The target is the bacterial UPF0102 protein ENM20_04105: MSPKTSSFARGRDAEERAAEYLERLGYRIIGRNVRVGRLGEIDLVAYDGEVLVFIEVKARSSKRFGLPEDALTLRKQRRLLEVARAYLSLSGLEGIVCRFDVIALELGAQPPAIRLYRNAFGSEEAL

The starting binder is an antibody Fv: VH: EVKLVESGGGLVKPGGSLKLSCTASGIDFSKSLMSWVRQIPEKRLEWVASILTEELIDYPDSVKGRFTISRDNVRNILYLQMSSLRSEDTALYYCARISGNSYWGQGTLVTVSS VL: DIVMTQAAFSNPVTLGTSASISCRSTKSVLDLNYPSTLYWYLQKPGQSPQLLIYQITIRASGVPDRFSSSGSGTDFTLRISRVEAEDVGVYYCAQLRNLSLTFGGGTKLEIK

The site combines a helical stretch, Arg79 to Ser91, and the following loop with a strand-and-loop segment, Ile30 to Leu39. Binder residues carry the prefix H: (heavy) or L: (light), target residues carry none, and numbering is sequential along each chain. All structures and outcomes here come from computed predictions, not from measured affinities. Each mutant is built on and compared with the template, the best design so far.

## Mutant 1

Glutamate in place of H:Ser99, arginine in place of L:Pro35 and aspartate in place of L:Leu96 are predicted to weaken binding greatly. In the template, H:Ser99 in CDR-H3 hydrogen-bonds to the Ser89 backbone, L:Pro35 in CDR-L1 rests against Ser91, and L:Leu96 in CDR-L3 grazes Leu90. The mutant cannot be placed reliably, perhaps because this uncharged patch accommodates charges poorly.

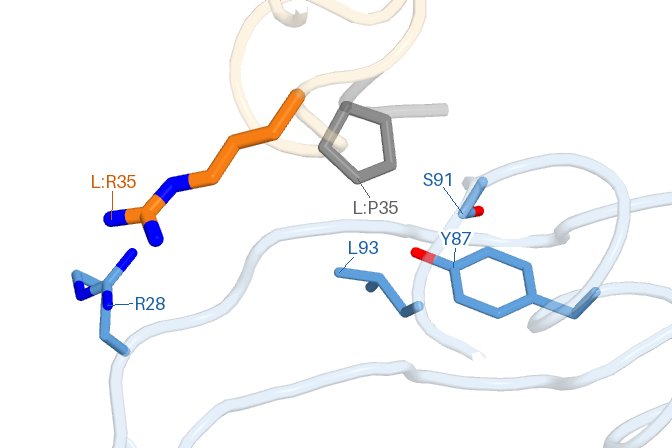
Arginine in place of L:Pro35, overlaid on the template pose with Arg28, Tyr87, Ser91 and Leu93 (old side chain gray, new orange, target blue). The close-ups each come from a single predicted structure, whose polar contacts are dashed; some don't hold up in repeat predictions, and the text doesn't count them.

## Mutant 2

With glycine in place of H:Glu55 and arginine in place of H:Ser99, predicted binding is much weaker. No dependable pose emerges. Glycine removes the CDR-H2 side chain that meets Leu39, and arginine may be too long for the serine's position beside Ser89.

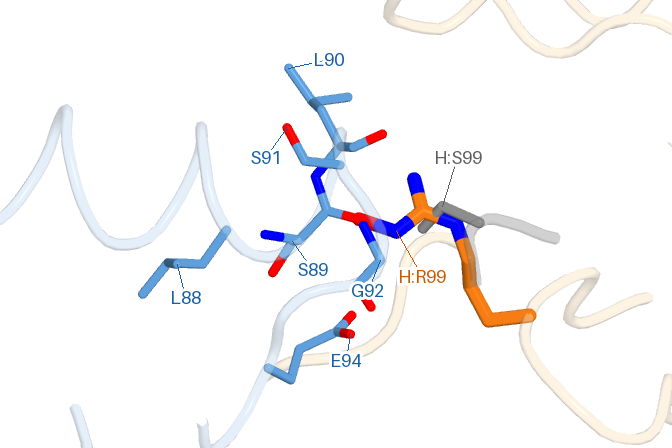
Arginine in place of H:Ser99, with target residues Leu88 to Gly92 and Glu94.

## Mutant 3

Asparagine in place of H:Arg97 and arginine in place of L:Tyr34 leave predicted binding about unchanged. The salt bridge from H:Arg97 to Glu94 disappears, as do the tyrosine's contacts with Val34, Tyr87, Leu90 and the Arg35 backbone. The pose shifts, and new contacts may compensate, including H:Lys31 against Arg85 and a backbone hydrogen bond from H:Leu33 to Glu94. The template is retained.

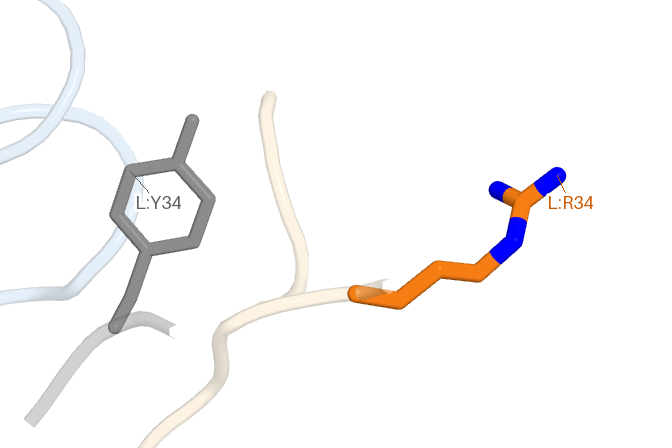
Arginine in place of L:Tyr34, with the old binder overlaid on the new pose and no target residue near enough to draw.

## Mutant 4

Glutamine in place of H:Leu33, leucine in place of H:Arg97 and serine in place of L:Asn33 are predicted to weaken binding. Polar glutamine in CDR-H1 only brushes Leu90, which the original leucine presses against, and the Glu94 salt bridge goes. The serine pairs backbones with Arg35 but lacks the asparagine's Val34 contact and hydrogen bond to the Arg32 backbone. New contacts from L:Leu32 to Ile30, Gly31 and Arg32 apparently do not offset these losses.

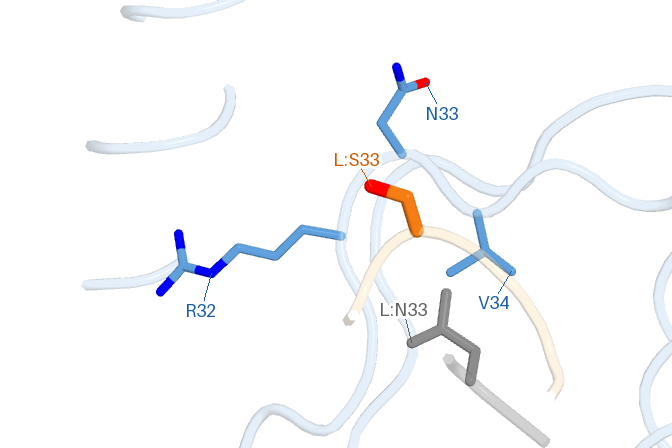
Serine in place of L:Asn33 with Arg32, Asn33 and Val34, the old binder overlaid on the new pose.

## Mutant 5

Proline in place of H:Leu33, histidine in place of H:Glu55 and tyrosine in place of L:Leu99 together weaken predicted binding. The tyrosine keeps its predecessor's contact with Leu90, but the proline loses that residue and the histidine loses Leu39. H:Leu52 also leaves Leu90, so poorer burial of this hydrophobic side chain is a plausible cause.

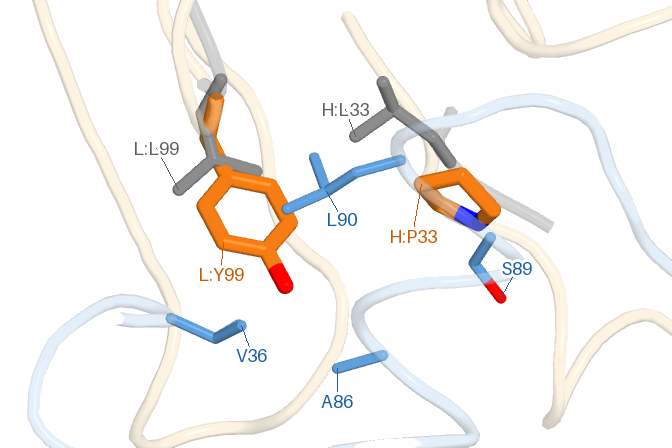
Tyrosine in place of L:Leu99 and proline in place of H:Leu33, with Val36, Ala86, Ser89 and Leu90.

## Mutant 6

Arginine in place of H:Ser99 and tryptophan in place of L:Ser36 are predicted to weaken binding severely. The binder's position becomes uncertain. L:Ser36 has no consistent target contact to lose, although tryptophan could crowd CDR-L1. The arginine, shared with mutant 2, is a suspect but is never tested alone.

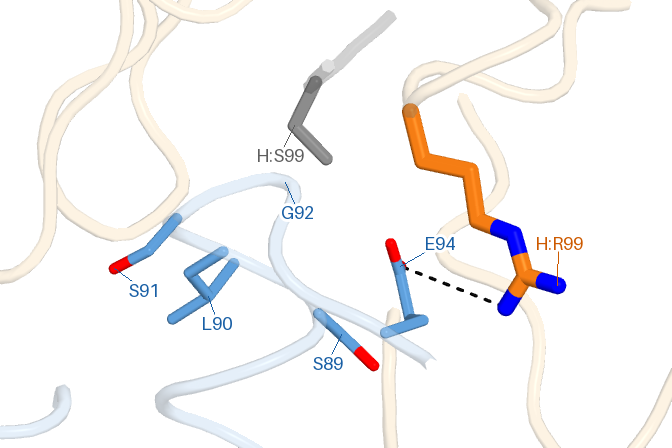
Arginine in place of H:Ser99, with target residues Ser89 to Gly92 and Glu94.

## Mutant 7

Given proline in place of H:Leu52 and valine in place of H:Leu56, the model predicts far weaker binding. It finds no trustworthy arrangement. In the template, H:Leu52 covers Ala86, Ser89 and Leu90, while H:Leu56 meets Leu39. Both replacements have less reach, and proline may also distort CDR-H2.

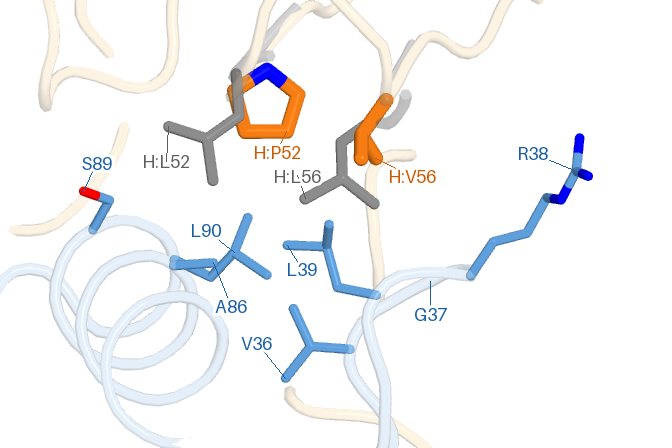
Valine in place of H:Leu56 and proline in place of H:Leu52, overlaid on the template pose with Val36 to Leu39, Ala86, Ser89 and Leu90.

## Mutant 8

Arginine in place of L:Gln55 and tyrosine in place of L:Asn98 are predicted to strengthen binding. The arginine in CDR-L2 reaches Leu93, probably with its aliphatic stem, whereas glutamine makes no lasting contact. The tyrosine turns faint contacts into packing against Leu90 and a hydrogen bond to the Gly37 backbone. The pose shifts: L:Leu32 gains Ile30, Gly31 and Arg32, while CDR-H2 releases Leu39. Both changes enter the template.

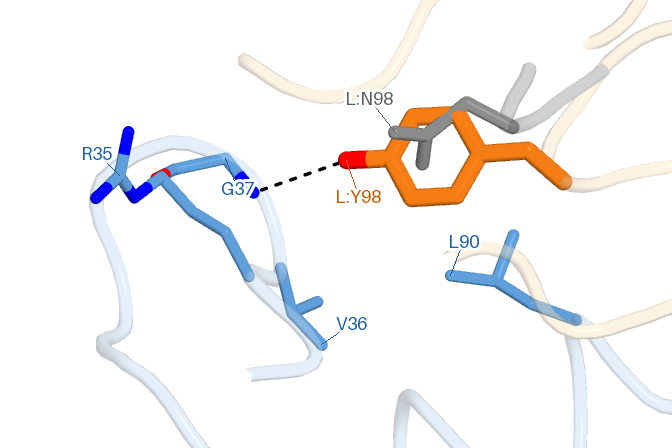
Tyrosine in place of L:Asn98, with Arg35, Val36, Gly37 and Leu90.

## Mutant 9

Aspartate in place of H:Leu52, serine in place of L:Thr37 and valine in place of L:Leu99 are predicted to weaken binding sharply. The complex cannot be modelled with confidence. Aspartate brings a charge to the largely nonpolar surface around Ala86 and Leu90, and the other changes trim side chains touching Ser91 and Leu90, respectively. Any of these could contribute.

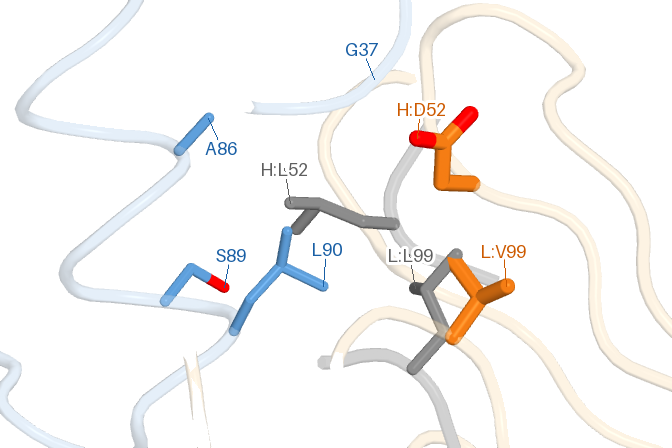
Aspartate in place of H:Leu52 and valine in place of L:Leu99, with Gly37, Ala86, Ser89 and Leu90.

## Mutant 10

Phenylalanine in place of H:Leu52, with asparagine restored in place of L:Tyr98, strengthens predicted binding. The ring lies along the helix, keeping Ala86 and Ser89 and exchanging Leu90 for Arg85, while H:Leu33 takes up Leu90. The asparagine gives up Leu90 but hydrogen-bonds to the backbones of both Arg35 and Gly37. H:Glu55 regains Leu39, though near the like charge of Glu82. This mutant becomes the template, with neither change's share isolated.

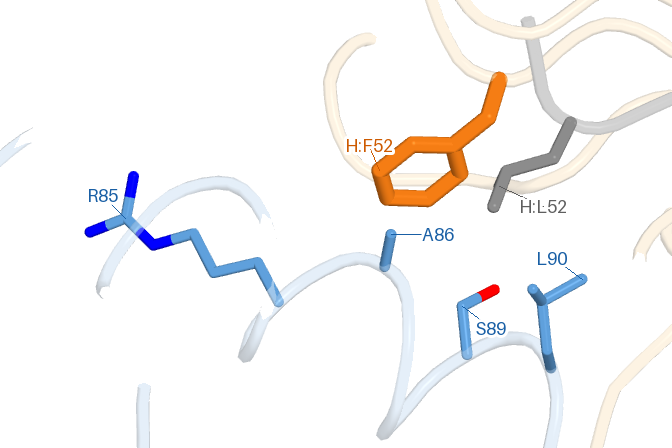
Phenylalanine in place of H:Leu52, with Arg85, Ala86, Ser89 and Leu90.

## Mutant 11

Tyrosine in place of H:Phe52 and phenylalanine in place of L:Tyr54 are predicted to weaken binding. The new tyrosine keeps Ala86 and Ser89 but loses Arg85, perhaps because its hydroxyl repositions the ring. Framework position L:54 loses only a glancing contact with Gly92. H:Glu55 trades Leu39 for a salt bridge with Arg38, and H:Leu56 leaves Gly37.

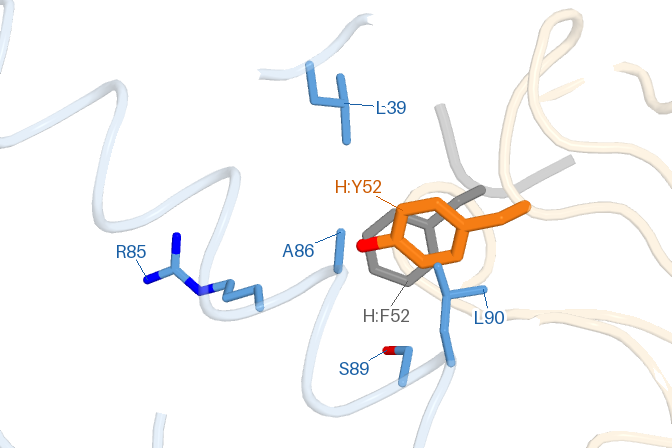
Tyrosine in place of H:Phe52, with Leu39, Arg85, Ala86, Ser89 and Leu90.

## Mutant 12

Glutamine in place of H:Leu56, threonine in place of L:Asn33 and histidine in place of L:Tyr54 greatly weaken predicted binding. Glutamine keeps Leu39 but replaces packing against Val36 and Gly37 with a hydrogen bond to the Val36 backbone. Threonine retains backbone pairing with Arg35 but loses the bond to Arg32, and histidine makes no persistent contact. These modest differences do not fully explain so large a drop.

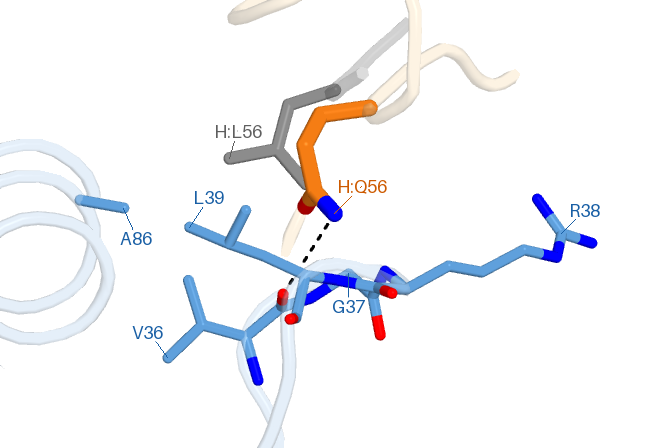
Glutamine in place of H:Leu56, with Val36 to Leu39 and Ala86.

## Mutant 13

Methionine in place of H:Phe52 and asparagine in place of H:Glu55 are predicted to weaken binding substantially. Flexible methionine holds Ala86 and Ser89 but misses Arg85. Asparagine removes the like-charge pairing with Glu82 but also loses Leu39. Although CDR-L1 gains Val34 and Tyr87, contacts with Leu90, Val36 and Ile30 lapse, suggesting a looser overall fit.

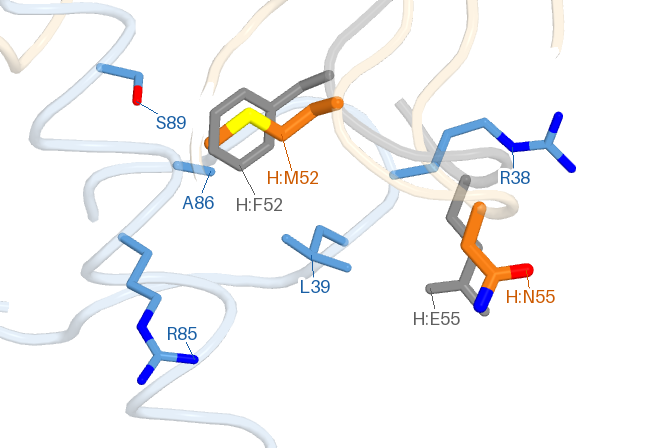
Methionine in place of H:Phe52 and asparagine in place of H:Glu55, with Arg38, Leu39, Arg85, Ala86 and Ser89.

## Mutant 14

Serine in place of H:Gly100, isoleucine in place of L:Tyr34 and glycine in place of L:Tyr54 are predicted to strengthen binding. The serine in CDR-H3 hydrogen-bonds to the backbone of Gly92, which the original glycine only skims. Isoleucine touches Arg35 more lightly than tyrosine, and L:Gly54 stays clear of the target, possibly making room for the serine. H:Arg97 and H:Ser99 lose their bonds to Glu94, so the contacts only partly explain the gain. All three changes are carried forward.

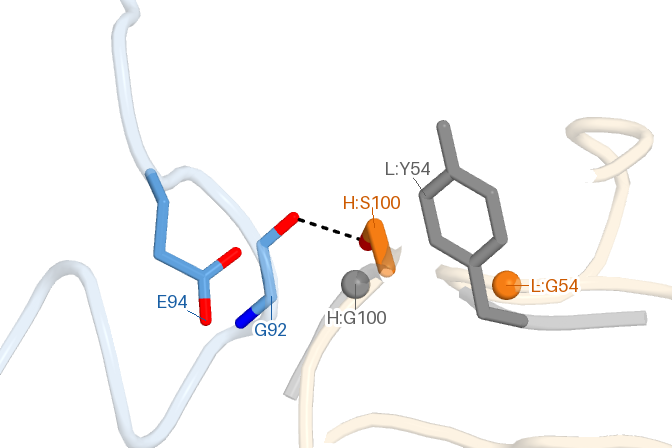
Serine in place of H:Gly100 and glycine in place of L:Tyr54, with Gly92 and Glu94.

## Mutant 15

With isoleucine in place of H:Leu56, glycine in place of H:Ser99 and tyrosine in place of L:Leu96, predicted binding weakens greatly. Isoleucine, branched nearer the backbone, meets Val36 instead of Gly37 and Leu39, and tyrosine largely loses the leucine's contact with Leu90. Position H:99 is marginal to the interface before and after. H:Phe52 also loses Ser89 and L:Asn98 its bond to Arg35, suggesting a wider disturbance.

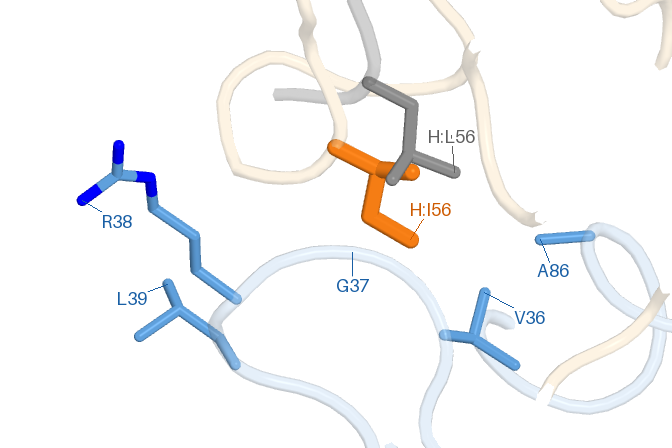
Isoleucine in place of H:Leu56, with Val36 to Leu39 and Ala86.

## Final design and target preferences

Mutant 14 is the best design, with a confidently modelled interface and far stronger predicted binding than the start. It carries H:Phe52, H:Ser100, L:Ile34, L:Gly54 and L:Arg55.

Its sequence is: VH: EVKLVESGGGLVKPGGSLKLSCTASGIDFSKSLMSWVRQIPEKRLEWVASIFTEELIDYPDSVKGRFTISRDNVRNILYLQMSSLRSEDTALYYCARISSNSYWGQGTLVTVSS VL: DIVMTQAAFSNPVTLGTSASISCRSTKSVLDLNIPSTLYWYLQKPGQSPQLLIGRITIRASGVPDRFSSSGSGTDFTLRISRVEAEDVGVYYCAQLRNLSLTFGGGTKLEIK

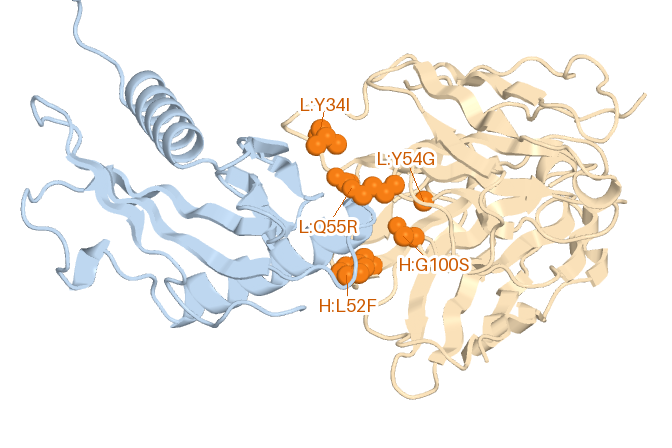
The final complex, with the target pale blue, the binder pale orange and side chains that differ from the start as orange spheres.

Because changes always come in groups, preferences at single positions are inferences. The predictions favor nonpolar cover for Leu90, supplied by H:Leu33, L:Pro35, L:Leu96 and L:Leu99. They also favor phenylalanine at H:52 along Arg85, Ala86 and Ser89, leucine at H:56 against Gly37 and Leu39, and a long side chain at L:55 reaching Leu93. Glutamate at H:55 meets Leu39 and forms a salt bridge with Arg79, despite nearby Glu82.

Exposed target backbone suits compact polar residues: L:Asn33 at Arg32 and Arg35, L:Asn98 at Arg35 and Gly37, and H:Ser100 at Gly92. L:Leu32 adds packing and backbone pairing along Ile30 to Arg32. The Glu94 salt bridge and the tyrosines at L:34 and L:54 appear dispensable.

The predictions disfavor combinations that replace H:Ser99, H:Glu55 or H:Leu56, introduce charges beside Leu90, or reduce the hydrophobic cover over that residue.